The binder covers a mostly helical surface on a DUF4145 domain-containing protein from Streptomyces, where hydrophobic side chains lie beside a run of charged ones. It is an antibody Fv, and we follow it through successive mutants, comparing each with the current lead. All structures and binding outcomes here are computed, and none has been measured.

Target sequence: MTGTTLEVHVRALCVKHSVDIALPNGSPKKADTMNADLKKAGVYDGLRQKQITAWMDLRNKAAHGDYAEYDKAQVRLFIDGVRDFMVKYPA

Starting antibody: VH: EVQLVESGGGLVQPGGSLRLSCAASGFTLSNYLLNWVRQAPGKGLEWVSYINLDGSIIYYADSVKGRFTISRDNAKNSLYLQMNSLRAEDTAVYYCARDIPVRGSYNKDDDREYWGQGTLVTVSS VL: DIVMTQSPLSLPVTPGEPASISCRSSQSLLPFGTFQVLDWYLQKPGQSPQLLIYLVSRRLSGVPDRFSGSGSGTDFTLKISRVEAEDVGVYYCMQDSEPRTFGQGTRLEIK

Here is the predicted structure of the unmutated complex.
């Protein structure tokens, strides 16, 4: 079974809850902006917003090759947490 | 010294039950993600079950889902596997294993992945 | 469950020669973002398994640099640049991007 990426799910939640996924100039919103907008729209609370920010930060460290900034256990917790989030907040 | 000691294995008939225990010493179990892994005689490794730090997330292999229950008692520094409706194909050495420490653990002896020595479960008539 | 398929299953090697073990997953390990949780274990004779490499290519502290891991998507490789006698045992790949599954194992032996 394959999972979905965190950003894809956050974007899908925006669509489900009628939160814009593009800026007024037509450019796609960044993941941090969509996360903040979902919290502002009341889809989830501020604690969830901070958790998602932390998961996105971990993903960014991996994308930049900042391997000293995280360990195997943090990756396991990221995968568990994102999977649980997608179950609890279905798009 | 970091140790994981499995116990509770033995001979059991098909359809029977056993409860395996894994006692941890030399480290605080509540800081670790935990797994059961088994190895049938002469065969390869097969993951059985996973439990996160507080037990809020648990996974099972399809082959044991519905029959086995993983649990942890962090106050007793122990991991458990309740095995019901046992079958011949469950015959194996069962290992408990802790993953690499979660960030923020300060015990230097806890910075590695460790596996116990295993306990043998034989399911035979 | 994701099926992990290793090849070869038996690998006799002359000491000092290189060895290469292939691992293929039945599904891509990429769908969970940037992380591919693909690990390599060694089980030496009479011992419990030990982790060598995690997250495709990261050597665990204390693992010699003659061990290297690589790959992406569905295809992964463990290489040993110069096999030593202490490397004898069974090597397993393991994915943990979905609920954990192991490959069948590759028995490395000295010829």
């Amino acid at each position: 079974m394959t999972g979905t990426t965190l950003e894809v799910h956050v974007r899908a939640l925006c669509v489900k809850h009628s939160v814009d996924i593009a800026l007024p100039n037509g450019s796609p919103k960044k993941a941090d902006t969509m996360n903040a907008d979902l919290k502002k729209a009341g889809v989830y609370d501020g604690l969830r917003q901070k958790q998602i920010t932390a998961w996105m930060d971990l993903r960014n460290k991996a994308a930049h090759g900042d391997y000293a900034e995280y360990d195997k256990a943090q990756v396991r917790l990221f995968i568990d947490g994102v999977r649980d989030f997608m179950v609890k907040y279905p798009a | 010294e970091v140790q994981l000691v499995e116990s509770g294995g033995g001979l059991v008939q098909p359809g029977g039950s056993l409860r395996l225990s894994c006692a941890a010493s030399g480290f605080t179990l509540s800081n670790y993600l935990l797994n059961w892994v088994r190895q049938a005689p002469g065969k390869g490794l097969e993951w059985v079950s996973y439990i996160n730090l507080d037990g809020s997330i648990i996974y099972y292999a399809d082959s044991v889902k519905g029959r086995f229950t993983i649990s942890r008692d962090n106050a007793k520094n122990s991991l458990y596997l309740q095995m019901n409706s046992l079958r011949a194909e469950d015959t194996a050495v069962y290992y408990c294993a802790r993953d690499i420490p979660v960030r923020g653990s300060y015990n230097k002896d806890d910075d590695r992945e460790y596996w116990g020595q295993g306990t043998l479960v034989t399911v035979s008539s | 469950d994701i099926v992990m398929t290793q090849s070869p299953l038996s690998l006799p090697v002359t000491p000092g020669e290189p060895a290469s073990i292939s691992c293929r997953s039945s599904q891509s390990l990429l769908p969970f973002g940037t992380f591919q949780v693909l690990d390599w274990y060694l089980q030496k004779p009479g011992q419990s398994p030990q982790l060598l490499i995690y997250l495709v290519s990261r050597r665990l502290s204390g693992v010699p640099d003659r061990f290297s891991g690589s790959g992406s998507g569905t295809d992964f490789t463990l290489k040993i640049s110069r096999v030593e006698a202490e490397d004898v045992g069974v090597y397993y790949c393991m994915q943990d991007s979905e609920p954990r599954t192991f490959g069948q194992g590759t028995r490395l032996e000295i010829k």

Numbering is sequential along each chain. The prefixes H: and L: mark the antibody's heavy and light chains, and residues without a prefix belong to the target.

In the starting model, L:Phe35 in CDR-L1 lies against Leu58, Ala62, Tyr70, Val75 and Phe78. Lys72 forms salt bridges with H:Asp99 and L:Asp39, Arg76 with L:Asp96, and Arg83 with L:Glu98, while H:Tyr50 hydrogen bonds to Asp80. This design is our first lead.

We begin with L:T34V, and predicted binding stays about level with the lead. In CDR-L1, L:Thr34 only grazes Arg59, Ala62 and Ala63. Valine swaps its hydroxyl for a methyl and settles against both alanines, a sensible nonpolar match that brings no clear benefit here. The lead stays.

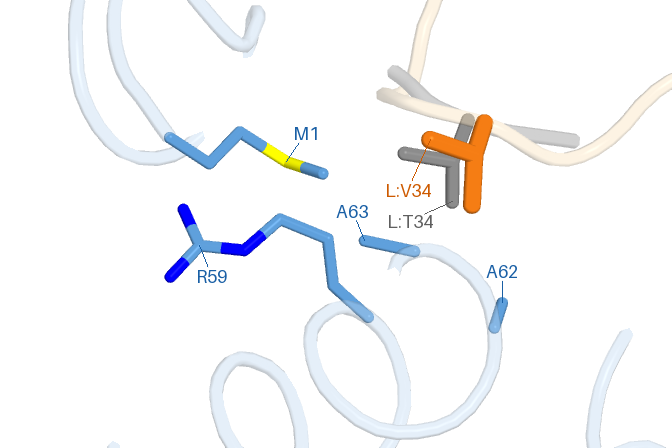
L:T34V beside Arg59, Ala62 and Ala63, with the old side chain in gray, the new one in orange and target residues in blue. The close-ups each come from a single predicted structure, whose polar contacts are dashed; the discussion ignores those that don't recur across predictions.

In silico, combining H:R103K with L:T34V should leave affinity much as it is. In CDR-H3, H:Arg103 packs and hydrogen bonds with Gln74, whereas the lysine finds no steady partner. The valine now merely brushes Arg59. The Gln74 hydrogen bond appears dispensable, but neither mutation is adopted.

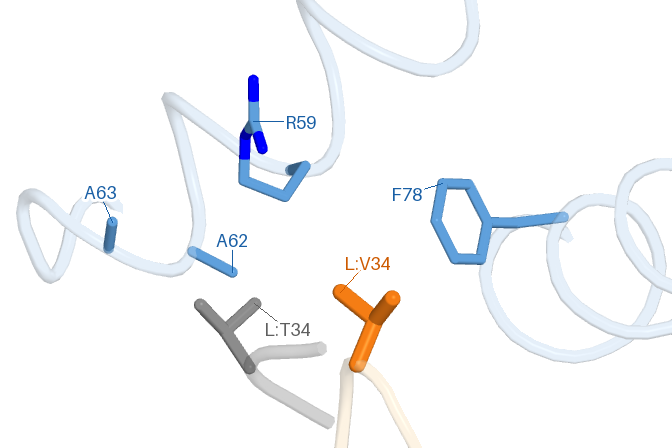
L:T34V with Arg59, Ala62, Ala63 and Phe78.

The mutant carrying H:R103K, H:N107S and L:P31V gives a predicted affinity gain. H:Lys103 rests against Gln74 without the hydrogen bond, and H:107, also in CDR-H3, has no steady contact as either residue. In CDR-L1, a proline that skims Thr2 and Thr5 becomes a valine that meets Ile79, and elsewhere H:Glu113 gains a salt bridge to Lys72. The new hydrophobic contact and charge pair are plausible contributors, though no single mutation can take the credit. All three enter the lead.

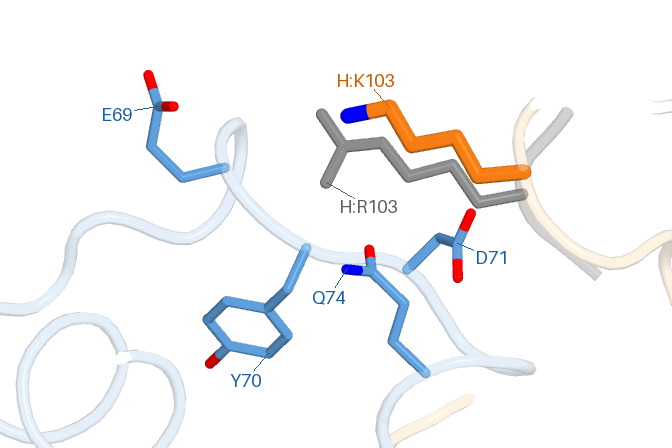
H:R103K with Glu69, Tyr70, Asp71 and Gln74.

With H:I57L, modelled binding is essentially unchanged. Isoleucine and leucine both lean on Asp80 from CDR-H2, so the exact branching seems to matter little. We keep isoleucine.

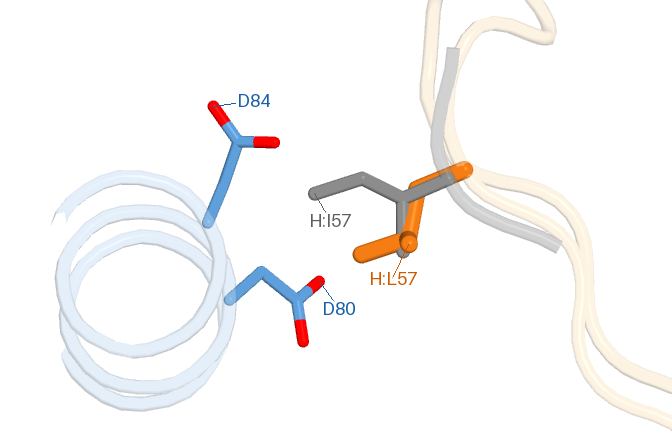
H:I57L near Asp80 and Asp84.

Pairing L:T34V with L:S97T should not appreciably alter computed affinity. L:Thr34 contacts Arg59 in this lead, and valine extends that to Ala62 and Ala63. In CDR-L3, L:97 hydrogen bonds to Arg83 through its backbone, which threonine does just as serine did. Meanwhile H:Val102 loses contact with Leu77. The lead is retained.

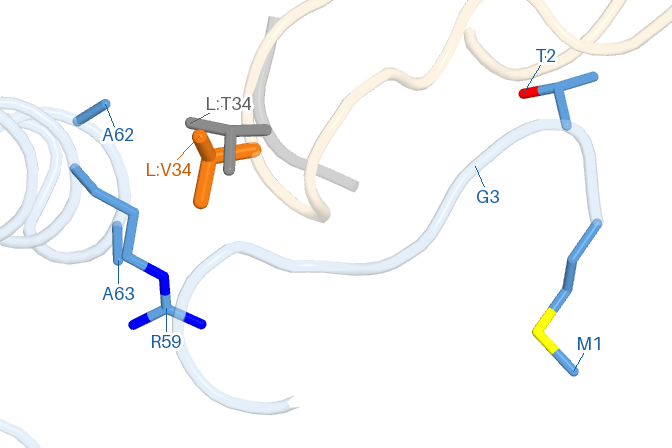
L:T34V with Arg59, Ala62, Ala63 and the target's N-terminal residues.

H:Y106G together with L:T34V yields a gain in predicted affinity. Valine again adds the two alanines to its Arg59 contact, while H:106 in CDR-H3 has no steady contact before or after. Since L:T34V has been neutral in other settings, glycine may help indirectly, perhaps by letting the loop relax, but the contacts do not settle this. Both mutations are carried forward.

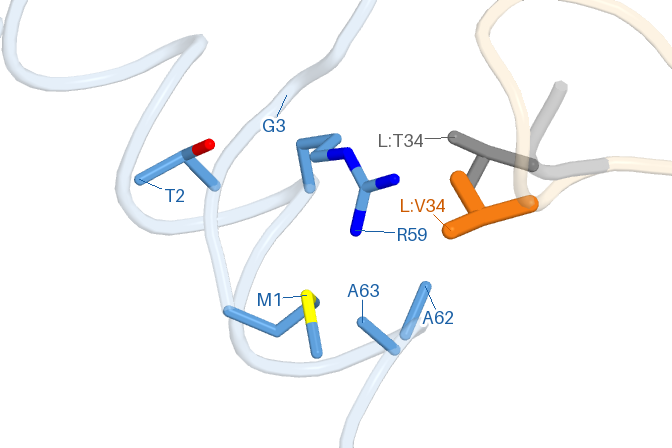
L:T34V alongside Met1, Thr2, Gly3, Arg59, Ala62 and Ala63.

For L:F32L with L:F35Y, predicted binding deteriorates relative to the current lead. L:Phe32, in CDR-L1, spans Thr5, Phe78, Ile79, Val82 and Arg83. Leucine keeps the hydrophobic partners and adds a backbone hydrogen bond to Arg59, but loses Thr5 and Arg83. Tyrosine at L:35 gives up Leu58 and Tyr70, and L:Arg58 loses a hydrogen bond to Tyr70. Either the smaller leucine or the added hydroxyl could spoil the fit, and both are dropped.

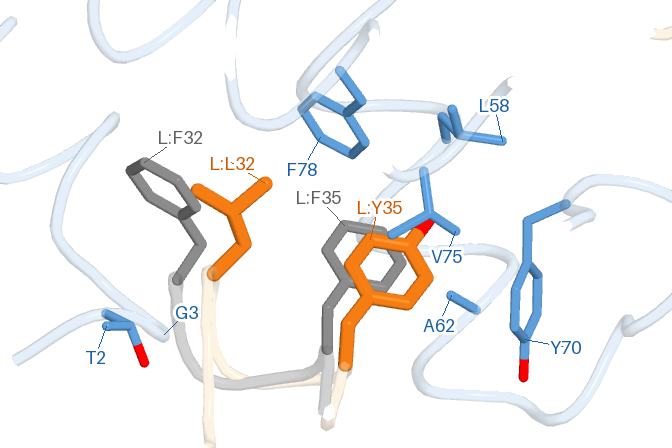
L:F32L and L:F35Y among Leu58, Ala62, Tyr70, Val75 and Phe78.

In silico, L:F32P should lower affinity sharply. Of the phenylalanine's partners, proline retains only Phe78. Its small ring cannot cover the same hydrophobic area and may also distort the loop, so we keep the lead.

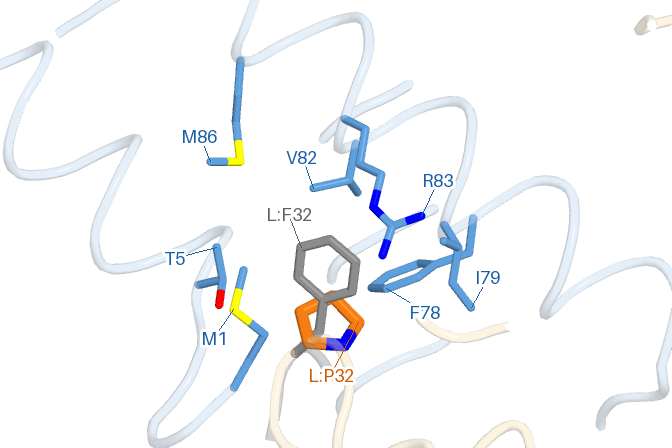
L:F32P with Thr5, Phe78, Ile79, Val82 and Arg83.

The framework mutation L:Y54R brings a predicted affinity gain. Tyrosine lies against Lys72, while arginine keeps that contact and reaches Asp71 to form a salt bridge. New packing also appears between H:Leu33 and Ala73, H:Val102 and Gln74, and L:Asp39 and Lys72. A long, positive side chain probably suits this spot because it can run alongside the lysine and pair with the acid next door. This mutant becomes the lead.

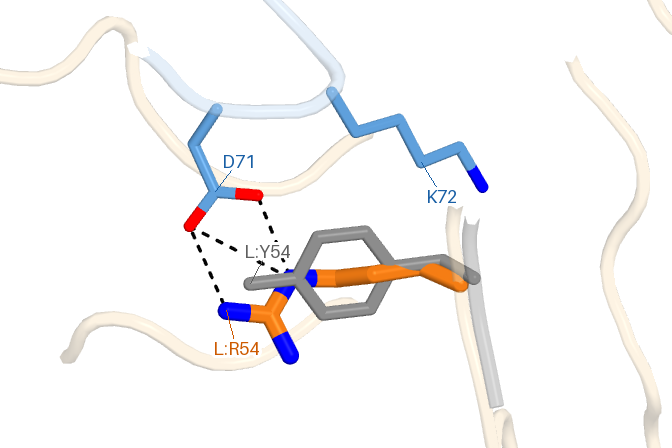
L:Y54R next to Asp71 and Lys72.

With L:F35S, modelled binding deteriorates severely. The ring that sat among Leu58, Ala62, Tyr70, Val75 and Phe78 gives way to a serine that hardly reaches Val75. L:Val34 shifts from Ala63 toward Phe78, and a hydrogen bond from L:Tyr41 to Lys72 disappears. A small polar residue likely leaves this hydrophobic pocket unfilled. Phenylalanine stays.

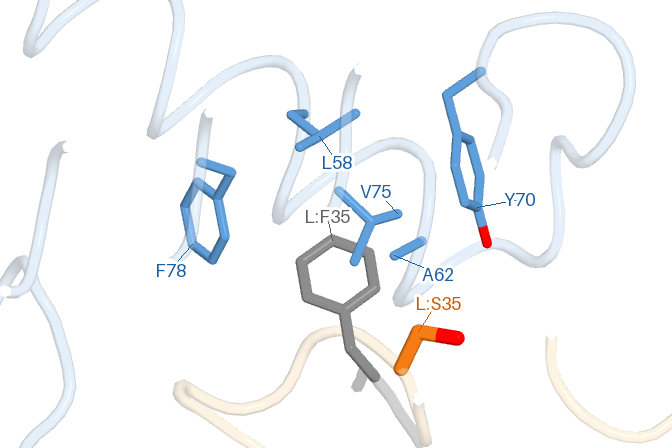
L:F35S with Leu58, Ala62, Tyr70, Val75 and Phe78.

L:G33H should make little difference to computed affinity. This CDR-L1 glycine just brushes Thr2, and histidine does little more at Thr4 and Thr5. There seems to be room for a side chain but little for it to grip, and the lead is unchanged.

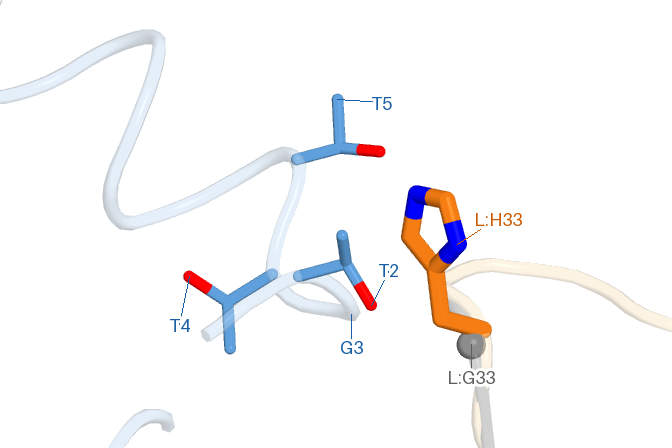
L:G33H near Thr2, Gly3, Thr4 and Thr5.

The combination of H:Y50R, L:F35W and L:S97T gives a predicted affinity loss. In CDR-H2, H:Tyr50 lies against Arg76 and Asp80 and hydrogen bonds to the latter. Arginine forms a salt bridge with Asp80 but puts a positive charge close to Arg76, and H:Tyr59 shifts its hydrogen bond to the Asp80 backbone. Tryptophan keeps the phenylalanine's partners, adding Arg59 and a hydrogen bond to Tyr70, while L:Thr97 preserves the backbone bond to Arg83. Charge repulsion or an oversized ring could outweigh the extra contacts. None of the three is kept.

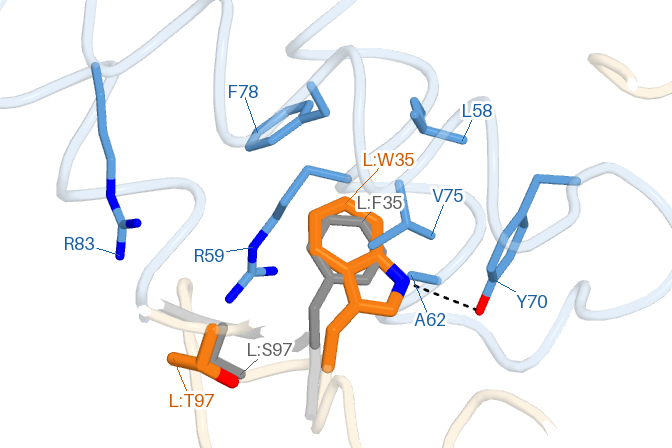
L:F35W and L:S97T with Leu58, Arg59, Ala62, Tyr70, Val75, Phe78 and Arg83.

Under H:Y50Q alone, predicted binding weakens. Glutamine can hydrogen bond in principle, yet here it scarcely reaches Arg76 or Asp80. Tyrosine probably fits because it offers the arginine a flat ring and the aspartate a hydroxyl, with no charge of its own. It remains in the lead.

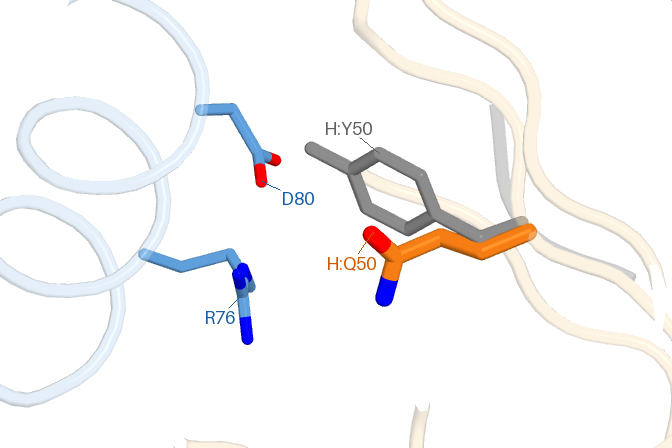
H:Y50Q beside Arg76 and Asp80.

In silico, H:D99Y with L:L30F and L:G33R should lower affinity. H:Asp99 in CDR-H3 no longer has a steady target contact in the current lead, and tyrosine there reaches Lys72, Ala73 and Arg76. In CDR-L1, L:30 stays off the target and L:Arg33 only skims Thr5. Removing an acid and adding a base may be unhelpful against a surface carrying several positive charges, though the contacts give no clear explanation. The mutant is set aside.

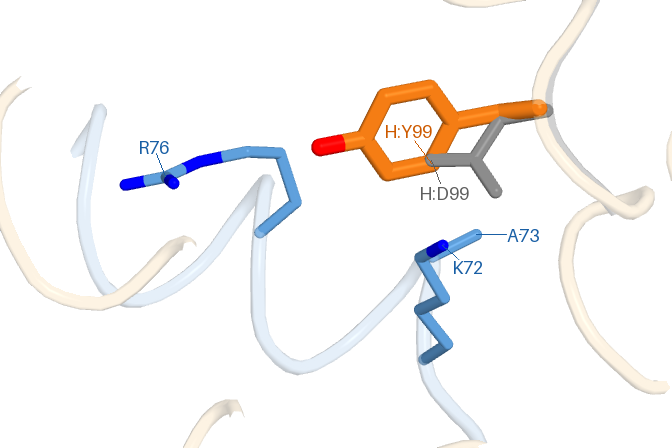
H:D99Y with Lys72, Ala73 and Arg76.

L:F32V plus L:L55K produces a large predicted affinity loss. The mutant cannot be placed on the target with confidence, so we can reason only from what it replaces. L:Phe32 now covers Thr2, Thr5, Phe78, Ile79 and Val82 and makes a backbone hydrogen bond with Gly3, while L:Leu55 in CDR-L2 rests on Lys72 and Val75. Valine would cover less, and lysine would bring a like charge toward Lys72. We keep the lead.

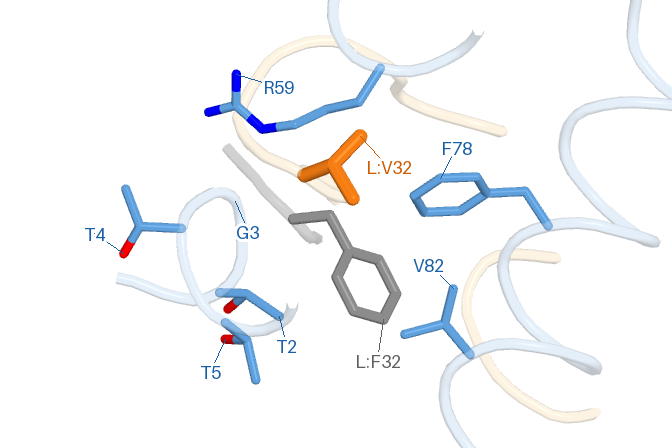
L:F32V laid onto the lead's pose, with Thr2, Gly3, Thr5, Phe78 and Val82.

For H:Y59L, L:V37N and L:R100K together, modelled binding deteriorates markedly. Leucine in CDR-H2 loses the tyrosine's packing and hydrogen bond with Asp80. In CDR-L1, a valine at the fringe of Val75 and Ile79 becomes a polar asparagine loosely touching Lys72, Val75 and Arg76. L:Arg100 in CDR-L3 sits near the like-charged Lys72, whereas lysine has no steady contact. H:Asp111 also approaches the like-charged Asp71, and L:Tyr41 loses its bond to Lys72. The blame cannot be apportioned, and the lead stands.

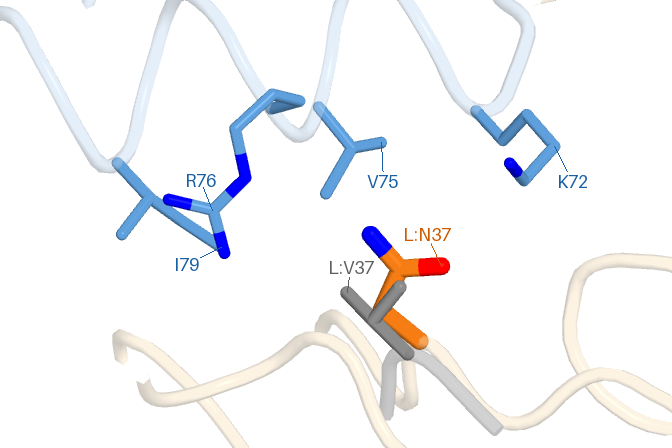
L:V37N with Lys72, Val75, Arg76 and Ile79.

H:I100L, H:P101A and L:R100S in combination should reduce computed affinity. In CDR-H3, leucine keeps the isoleucine's contact with Lys72 but not Asp71, and alanine, like proline, only grazes Ala73. L:Ser100 removes the like charge near Lys72, yet the hydrogen bonds from H:Tyr59 to Asp80 and L:Tyr41 to Lys72 are lost. The replaced residues may help hold the loops in shape, so relieving a repulsion need not pay off. These mutations are not adopted.

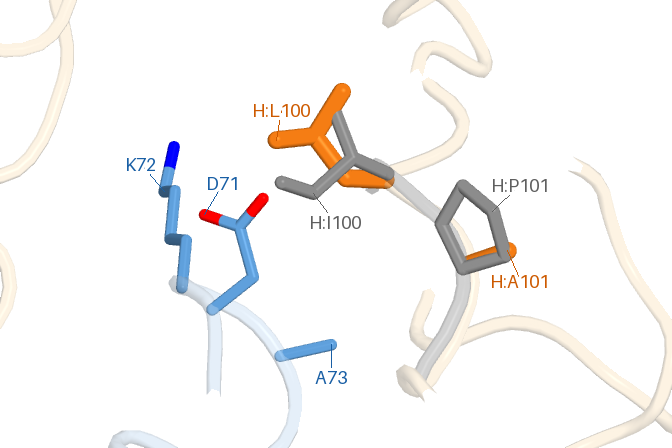
H:I100L and H:P101A with Asp71, Lys72 and Ala73.

The best design overall carries H:R103K, H:Y106G, H:N107S, L:P31V, L:T34V and L:Y54R. Its interface is modelled with confidence, and it is predicted to bind far better than the starting antibody.

Final antibody: VH: EVQLVESGGGLVQPGGSLRLSCAASGFTLSNYLLNWVRQAPGKGLEWVSYINLDGSIIYYADSVKGRFTISRDNAKNSLYLQMNSLRAEDTAVYYCARDIPVKGSGSKDDDREYWGQGTLVTVSS VL: DIVMTQSPLSLPVTPGEPASISCRSSQSLLVFGVFQVLDWYLQKPGQSPQLLIRLVSRRLSGVPDRFSGSGSGTDFTLKISRVEAEDVGVYYCMQDSEPRTFGQGTRLEIK

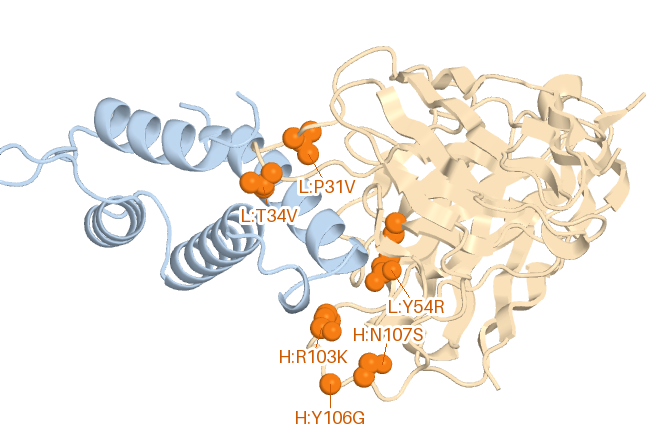
The final complex, with the target in pale blue, the antibody in pale orange and side chains that differ from the start as orange spheres.

On the hydrophobic part of this target, the predictions favor phenylalanine at L:32, over Phe78, Ile79 and Val82, and at L:35, among Leu58, Ala62, Tyr70 and Val75. Valines at L:31 and L:34 extend that cover, although neither shows a benefit alone. On the charged part, they favor arginine at L:54 for Asp71 and tyrosine at H:50 between Arg76 and Asp80. The best model also keeps H:Tyr59 on Asp80, L:Arg58 on Tyr67 and Tyr70, and acids facing the bases: L:Asp39 and H:Glu113 at Lys72, L:Asp96 at Arg76, and L:Glu98 at Arg83.

The predictions argue most clearly against shrinking either CDR-L1 phenylalanine or replacing H:Tyr50. More tentatively, they discourage losing H:Tyr59 or adding positive charge at Lys72 or Arg76, with L:Arg54 and its acidic partner the favorable exception. H:57 and L:33 tolerate the substitutions tried, with no predicted reward.